# Substitutions in a nanobody against a Natronomonas winged helix-turn-helix regulator

The target is a winged helix-turn-helix transcriptional regulator from Natronomonas: MIDRLARQLRKEERDLLVLEAVLSHHPIGISRIAEVTGIDEHKTRYSLRMLEDDGLVDPTPNGAVPVDGVAGRVDEINAGLDALCERVDDLKRYGST

The starting nanobody, numbered sequentially along its chain, is: QVQLVESGGGLVQAGGSLRLSCAASGSVGFPIRMGWYRQAPGKQRELVAAIRILGSIKYADSVKGRFTLSRDNAKNTVYLQMNSLKPEDTAVYYCNVRSYYSYWGQGTQVTVSS

Structure prediction before any mutation:
């Protein structure tokens, strides 16, 4: 259970790092994303497909770009990460009491 | 064990500037938020500035336009440039890195004399 959760979290972390690279450097291709993130190209390609499927980035002949309106999606992601962290804190607090 | 090491605090005259820096001694995991908090004597710790994983930066209203948060991604270091310092800015400044766990520095004293 914990090992499966850790793998899922690492996958989500990679997707977020790839998204950050696209937001900062668009249009950007797989090799350049891999270079700036330190994620190998195989995993970078996988993350880009997931981000396209989630409607966060679009492919272009010159590389990946953010979708129009991505700022609202970024706000939702940041709020979700805050909520996740609060849940982790709550679990640790209950375990202490 | 990861330690956050703050530097750059000290005594400065009102209107002066300081630059705080924070570096981690090891891996902090996956940071979703990094930044600075401060605590003056008799007051609660308050957010000064923080940067989130997808690049948004939030400042306390009392420091907007005077303080600038920046991050050196290559060195995993955050900086706080503090300009136009006021006596009200006197506090202990704490570096904070939030991953799934929260890491705090020991704090660095900033004292602004009139």
């Amino acid at each position: 259970m914990i090992d499966r959760l850790a793998r899922q979290l690492r996958k989500e972390e990679r997707d977020l790092l790839v998204l950050e690279a696209v937001l900062s450097h668009h249009p950007i291709g797989i090799s350049r994303i891999a270079e700036v993130t330190g994620i190998d190209e195989h995993k970078t390609r996988y993350s880009l497909r997931m981000l396209e499927d989630d409607g966060l980035v679009d492919p272009t002949p010159n590389g990946a770009v953010p979708v129009d309106g991505v700022a609202g999606r970024v706000d939702e992601i940041n709020a979700g990460l805050d909520a996740l962290c609060e849940r982790v804190d709550d679990l640790k607090r209950y375990g202490s009491t | 064990q990861v330690q956050l090491v703050e530097s750059g605090g000290g005594l400065v005259q009102a209107g002066g500037s300081l630059r705080l820096s924070c570096a981690a001694s090891g891996s902090v995991g996956f940071p979703i938020r990094m930044g600075w908090y401060r605590q003056a004597p008799g007051k609660q710790r308050e957010l000064v500035a923080a940067i989130r994983i997808l690049g948004s930066i939030k400042y306390a209203d009392s420091v907007k336009g005077r303080f600038t948060l920046s991050r050196d991604n290559a060195k995993n270091t955050v900086y706080l440039q503090m300009n136009s310092l006021k006596p009200e800015d006197t506090a202990v400044y704490y570096c904070n890195v939030r991953s799934y766990y929260s890491y705090w520095g020991q704090g660095t004293q900033v004292t602004v004399s009139s």

All structures and binding effects described here are computed, not measured.

## Mutant 1: Y100W, Y101R

With Y100W and Y101R in CDR3, predicted affinity rises. W100 keeps the tyrosine's packing on target L9 and its hydrogen bond to E13, and also reaches L84. R101 only grazes target K92, which Y101 packed against, while binder S56 gains a hydrogen bond to target N78. The larger indole plausibly covers the leucines better, though the substitutions are not tested separately. Both enter the template, the design on which subsequent mutants are built.

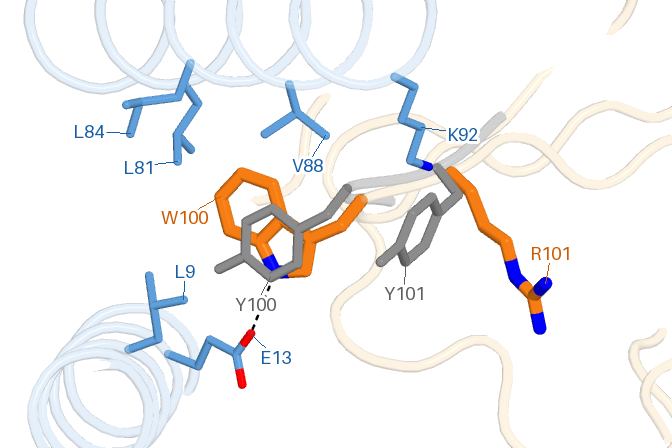
Y100W and Y101R near target L9, E13, L84 and K92, with old side chains gray, new ones orange and target residues blue. Each close-up shows one of several predicted models, with close polar atoms joined by dashes; only those that persist from model to model count as bonds in the text.

## Mutant 2: R52V, S56V, S99R

Combining R52V and S56V in CDR2 with S99R in CDR3 gives a much poorer predicted binder, with no reliable pose. In the template, R52 packs on target N78 and forms a salt bridge with D82, S56 hydrogen-bonds to N78, and S99 skims C85. Valine side chains can make neither polar interaction, which may explain the fall. The template stands.

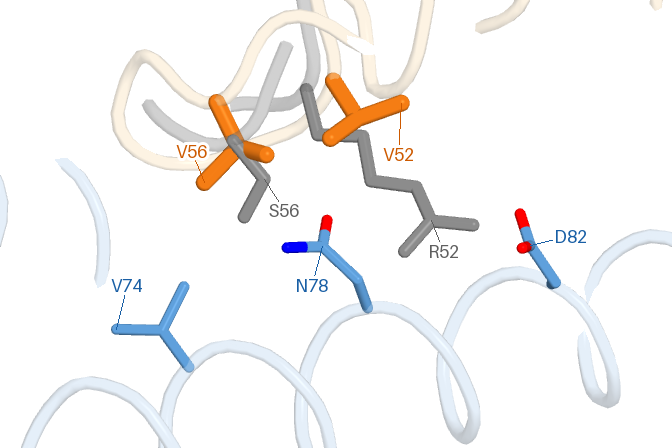
R52V and S56V beside target V74, N78 and D82.

## Mutant 3: I53Y, L54F, R101Y

Predicted affinity is essentially unchanged by I53Y, L54F and R101Y. In CDR2, Y53 packs on target E20, which isoleucine hardly reached. F54 keeps the leucine's contacts with target L19, E20, L23, V74 and I77, adds L16 and N78, and hydrogen-bonds to N78 through its backbone. Y101, like the arginine, stays marginal at target K92. The largely hydrophobic patch seems to accommodate a ring, but the added contacts bring no net gain and the template is kept.

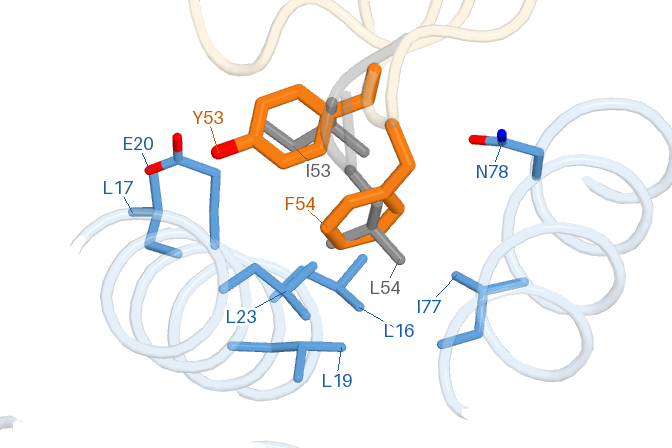
L54F and I53Y among target L16, L19, E20, L23, I77 and N78.

## Mutant 4: F30Y, R33K, R52T

The mutant carrying F30Y and R33K in CDR1, plus R52T, is expected to be a far weaker binder. F30 lay on target E13, L16 and L17; Y30 leaves L16 and picks up R14 and I39. K33 preserves the salt bridge to target D82, but T52 gives up its own and only hydrogen-bonds to N78.

Elsewhere, binder I53 now meets target E13 and L16, binder N73 meets L17, and binder L54 loses L23. This suggests that the nanobody has shifted into a less favorable seat. Nothing is carried forward.

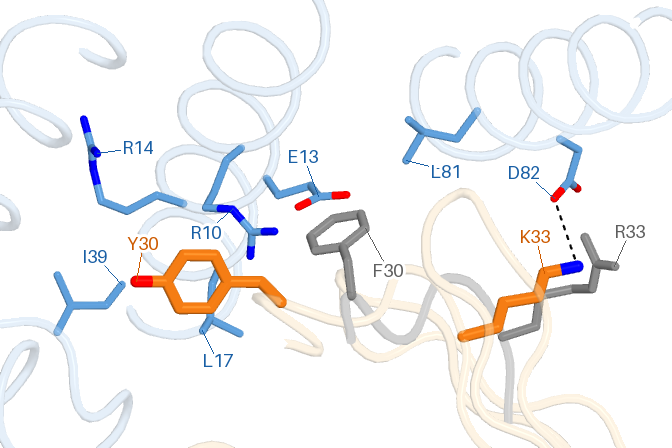
F30Y and R33K with target E13, R14, L17, I39 and D82.

## Mutant 5: R33Y, R52Y, I53K

R33Y, R52Y and I53K together make a better predicted binder. Both arginines' salt bridges to target D82 disappear, and Y33 scarcely contacts it. Y52, however, packs on target N78 and D82 and hydrogen-bonds to D82, while K53 packs on E20. Binder I32 loses a contact with target C85.

A ring that both covers the helix and donates a hydrogen bond may be worth more than an exposed ion pair, and lysine suits the acidic E20, but the credit cannot be divided. This becomes the template.

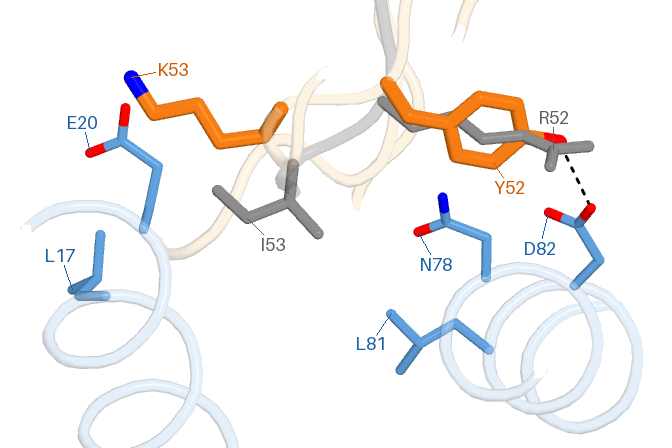
R52Y and I53K facing target E20, N78 and D82.

## Mutant 6: F30M, L54V

Predicted affinity falls sharply with F30M and L54V, and the complex cannot be modelled with confidence. Methionine replaces the flat ring lying on target L16 and L17 with a flexible chain. Valine is shorter than the leucine that spans target L19, L23, V74 and I77. Either could loosen the hydrophobic packing, and neither is retained.

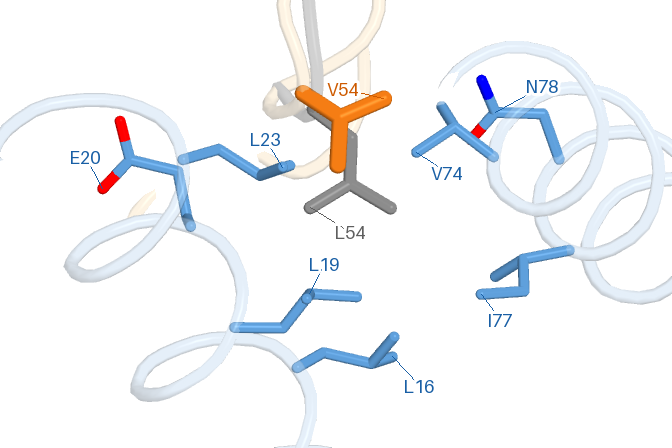
L54V, laid onto the earlier design's pose, near target L19, L23, V74 and I77.

## Mutant 7: S56E, R98S, R101D

S56E, R98S and R101D yield a much poorer predicted binder that has no dependable pose. The template's R98, in CDR3, packs on target C85, hydrogen-bonds to its backbone and forms a salt bridge with D89, a reach that serine lacks. S56E also replaces the hydroxyl bonded to target N78. All three substitutions make the nanobody more negative against an acidic surface, a plausible further cost. The template is unchanged.

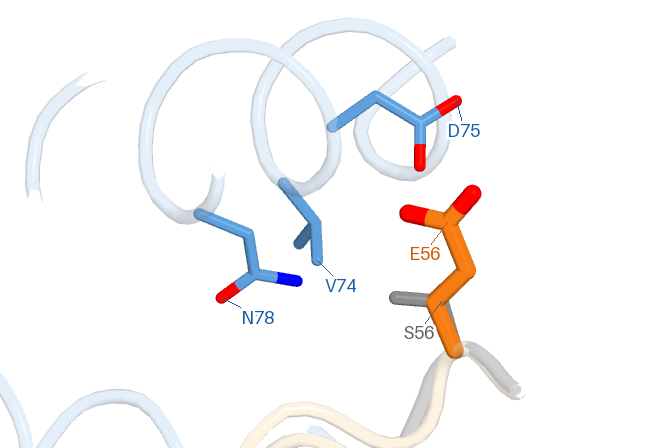
S56E, superposed on the earlier design's pose, beside target V74, D75 and N78.

## Mutant 8: Y52G, S56E

Pairing Y52G with S56E lowers predicted affinity steeply and leaves the binding mode unresolved. Glycine removes the ring that covered target N78 and D82, along with the hydrogen bond to D82. Glutamate replaces the serine bonded to N78 and would sit near target D75, where repulsion is possible. The pair is discarded.

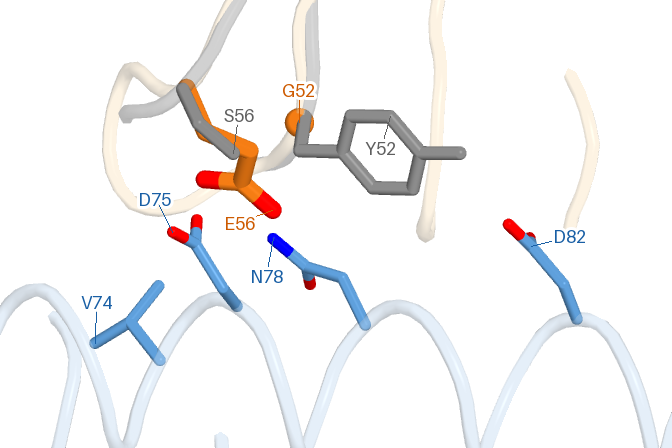
S56E and Y52G, placed on the earlier design's pose, with target D75, N78 and D82.

## Mutant 9: F30V, Y52R, R98Y

With F30V, Y52R and R98Y, the nanobody is expected to be a far weaker binder, and no trustworthy pose emerges. Valine offers target L16 and L17 less surface than phenylalanine, and Y98 cannot form a salt bridge with target D89. Arginine at binder position 52 was compatible with a pose in the starting design, so the other two substitutions are the likelier causes. The template remains.

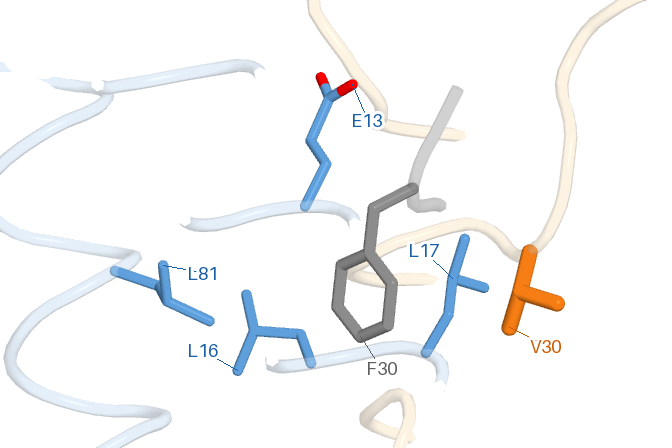
F30V, overlaid on the earlier design's pose, near target E13, L16 and L17.

## Mutant 10: F30G, W100R

A large drop in predicted affinity follows F30G and W100R, with no convincing complex. Glycine strips away the ring packed on target E13, L16 and L17. In this template, W100 lies on target L9, L81, L84 and C85 and hydrogen-bonds to E13. Arginine might pair with E13, but its charge is ill suited to those nonpolar neighbors. Neither substitution is kept.

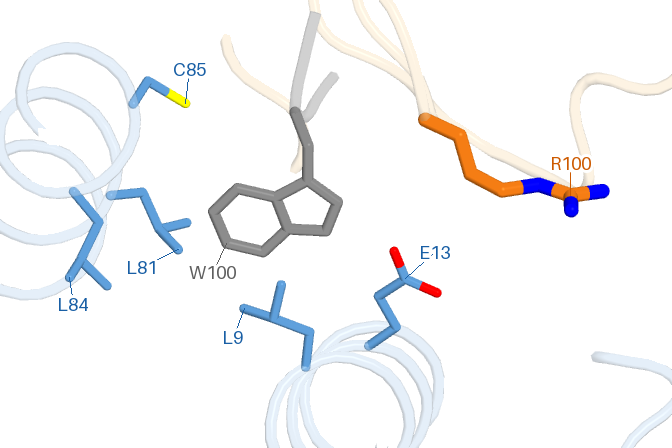
W100R, set on the earlier design's pose, among target L9, E13, L81, L84 and C85.

## Mutant 11: Y33K, S56G

Y33K with S56G is expected to be a stronger binder. K33 forms a salt bridge with target D82, which the tyrosine only brushed. G56 has no stable contact and gives up the serine's hydrogen bond to target N78, but the backbone of binder G55 now bonds to N78 instead. Binder K58 also gains a salt bridge to D82, while binder L54 loses target V74.

Glycine may let CDR2 settle differently as the lysines converge on the aspartate. Both substitutions pass into the template.

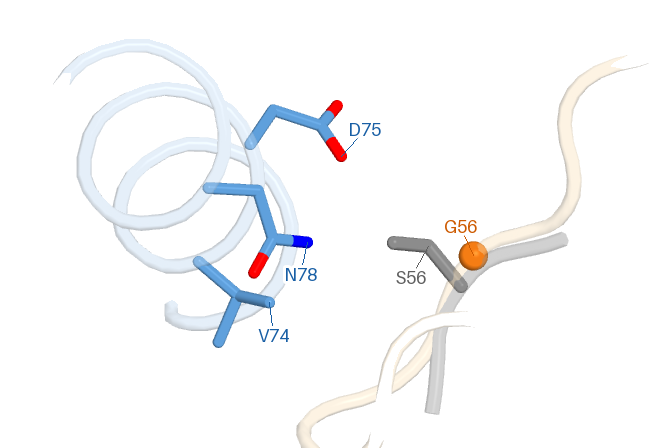
S56G next to target V74, D75 and N78.

## Mutant 12: Y52R, R98Y, W100G

Y52R, R98Y and W100G produce a far poorer predicted binder whose placement is uncertain. Glycine removes the indole from target L9, E13, L81, L84 and C85, and Y98 lacks the charge that paired with D89. The tyrosine on target N78 and D82 goes too. Losing both main CDR3 contacts is probably enough to explain the result, and the template holds.

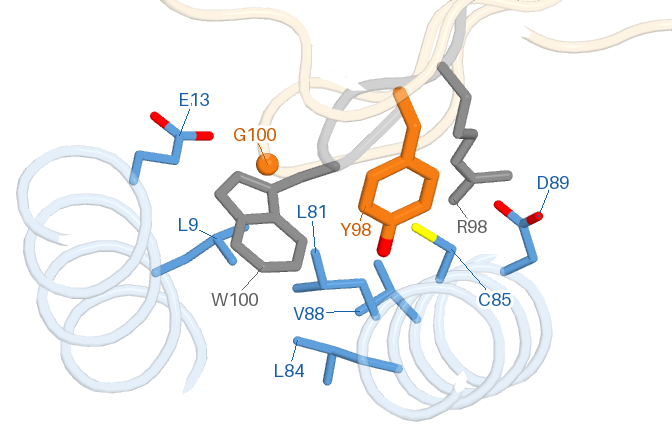
W100G and R98Y with target L9, E13, L81, L84, C85 and D89.

## Mutant 13: G29N, S99V

Predicted affinity falls with G29N in CDR1 and S99V in CDR3. N29 packs on and hydrogen-bonds to target E13, which glycine barely approached, and V99 is as peripheral to target C85 as serine was. The contacts do not explain the decline, though a cost in loop conformation is conceivable. The mutant is set aside.

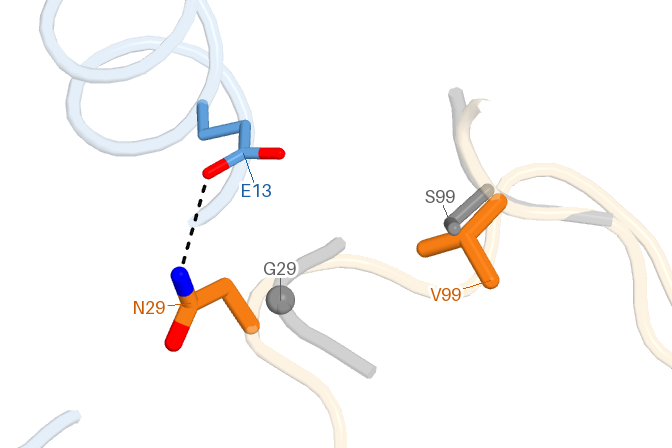
G29N and S99V, with target E13.

## Mutant 14: F30D, L54M, W100Y

The F30D, L54M, W100Y mutant is expected to be a much weaker binder and finds no credible pose. Aspartate puts a negative charge against target L16, L17 and the acidic E13, making it the leading suspect. Methionine changes the shape presented to target L19, L23 and I77, and tyrosine at binder position 100 covered less than tryptophan in the starting design. None is adopted.

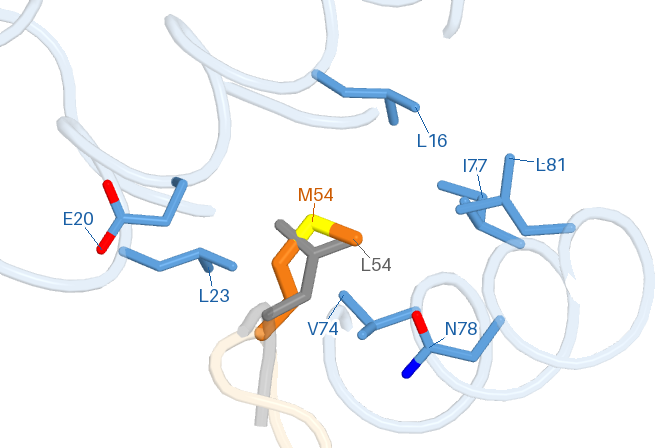
L54M among target L16, E20, L23, V74 and I77.

## Mutant 15: W100L, R101W

W100L and R101W make a poorer predicted binder. L100 still packs on target L9 and L84, but loses L81, C85 and E13, including the hydrogen bond. W101 packs on target K92, which arginine only grazed, apparently without compensating. Hydrophobicity alone seems insufficient at binder position 100, so the template is retained.

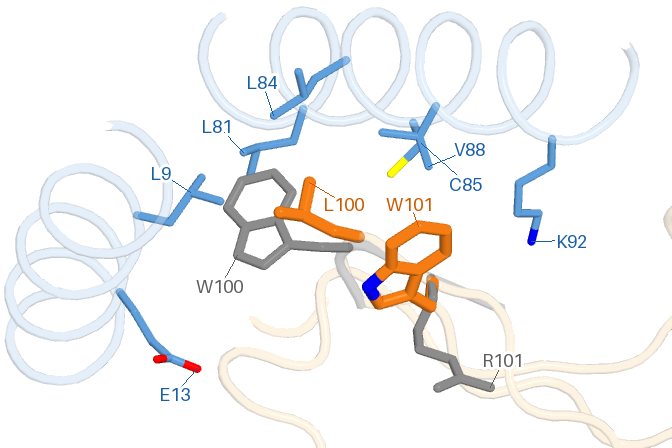
W100L and R101W near target L9, E13, L81, L84, C85 and K92.

## Mutant 16: F30A, L54V

Under F30A and L54V, predicted affinity falls a long way and no pose is well defined. Alanine cannot cover target E13, L16 and L17 as the ring did, and valine has less reach toward L19, L23 and I77. As in mutant 6, both sites are trimmed together, so their shares are unknown. The template stays.

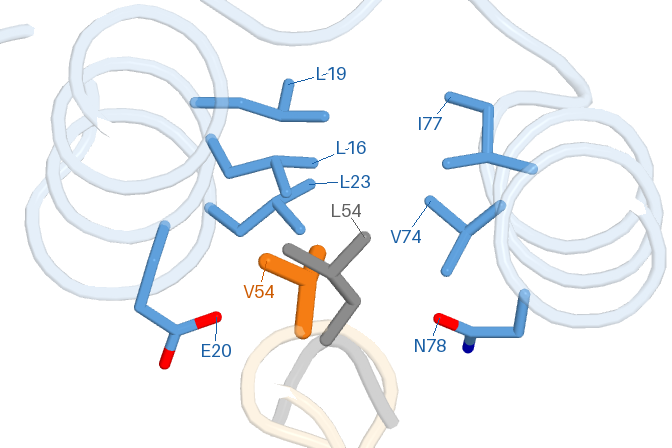
L54V near target L16, L19, L23 and I77.

## Mutant 17: S99A, R101Q

S99A and R101Q leave predicted affinity about level. Before and after, binder residue 99 only skims target C85, and residue 101 only skims K92. These modest changes at the rim appear to matter little, and the template is not replaced.

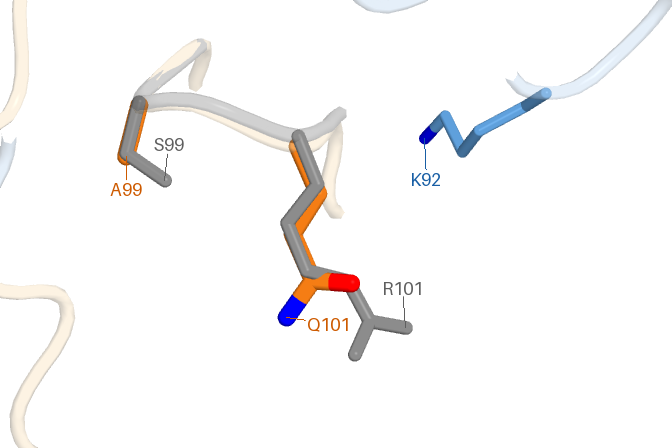
R101Q and S99A, with target K92.

## Mutant 18: F30Y, I32V, Y52L

Introducing F30Y, I32V and Y52L gives a much poorer predicted binder, without a reliable pose. Y30 adds a hydroxyl to the ring on target L16 and L17, as in mutant 4. V32 shortens the side chain packed on target L81, and L52 cannot donate the tyrosine's hydrogen bond to D82. Each looks conservative, yet their costs may accumulate. None goes forward.

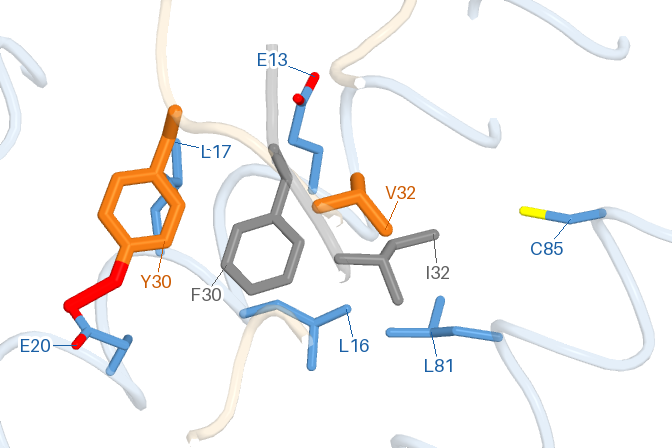
F30Y and I32V beside target E13, L16, L17 and L81.

## Mutant 19: Y52W, L54I, R98S

Predicted affinity declines with Y52W, L54I and R98S. W52 reproduces the tyrosine's packing on target N78 and D82 and its hydrogen bond to D82. I54 keeps target I77 but trades L19, E20 and L23 for L16 and V74. S98 hardly reaches target C85 and loses the salt bridge to D89.

Binder K53 gains a salt bridge to target E20, R101 packs on target K92, and the backbone of binder S102 bonds to D89, while binder K58 loses D82. The gains seem not to offset the losses, and the template is kept.

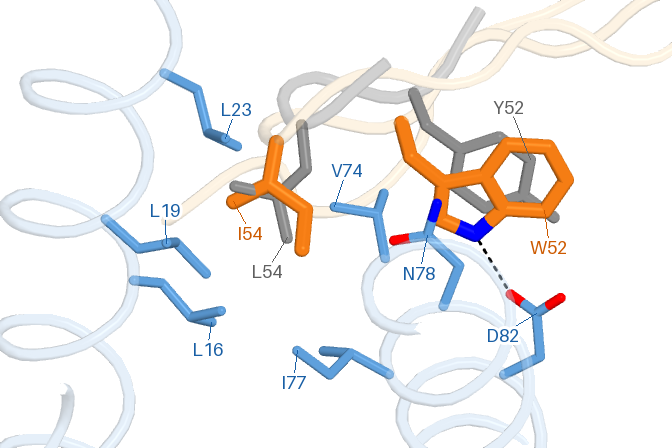
L54I and Y52W with target L16, L19, L23, I77, N78 and D82.

## What the predictions favor

The best design is mutant 11, a far better predicted binder than the start, with a confidently modelled interface. It differs from the start by R33K, R52Y, I53K, S56G, Y100W and Y101R.

Its sequence is: QVQLVESGGGLVQAGGSLRLSCAASGSVGFPIKMGWYRQAPGKQRELVAAIYKLGGIKYADSVKGRFTLSRDNAKNTVYLQMNSLKPEDTAVYYCNVRSWRSYWGQGTQVTVSS

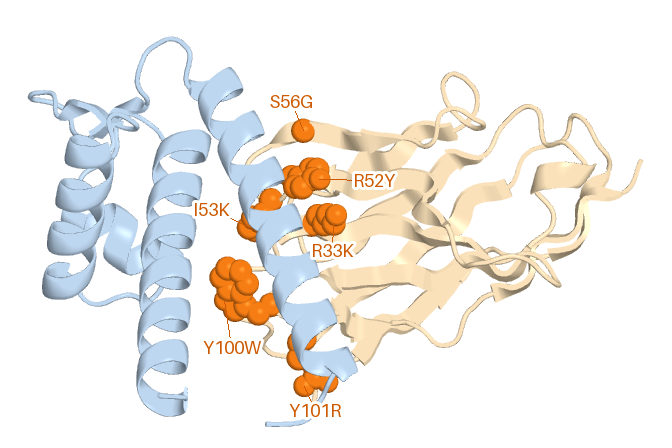
The final complex, with the target pale blue, the binder pale orange and side chains that differ from the start as orange spheres.

The predictions favor hydrophobic side chains fitted to the target's helices. Binder F30 covers target E13, L16 and L17, and every mutant replacing it fares far worse, although it is never changed alone. Binder I32 rests on target L81. Binder L54 meets target L19, E20, L23 and I77, where phenylalanine also appears acceptable. Position 100 does best with tryptophan, which spans target L9, L81, L84 and C85 while hydrogen-bonding to E13.

Around this core, the favored residues are basic or donate hydrogen bonds. Binder K33 and K58 pair with target D82, K53 lies against E20, and R98 links C85 and D89. Position 52 suits an aromatic donor over target N78 and D82, and glycine at 56 accompanies a backbone bond from binder G55 to N78. Positions 99 and 101 tolerate modest changes.

The changes to avoid, as far as combined substitutions can show, are shrinking the side chains at binder positions 30, 52, 54 and 100, removing R98, and adding acidic residues against this acidic surface. Extra contacts alone do not ensure a higher predicted affinity.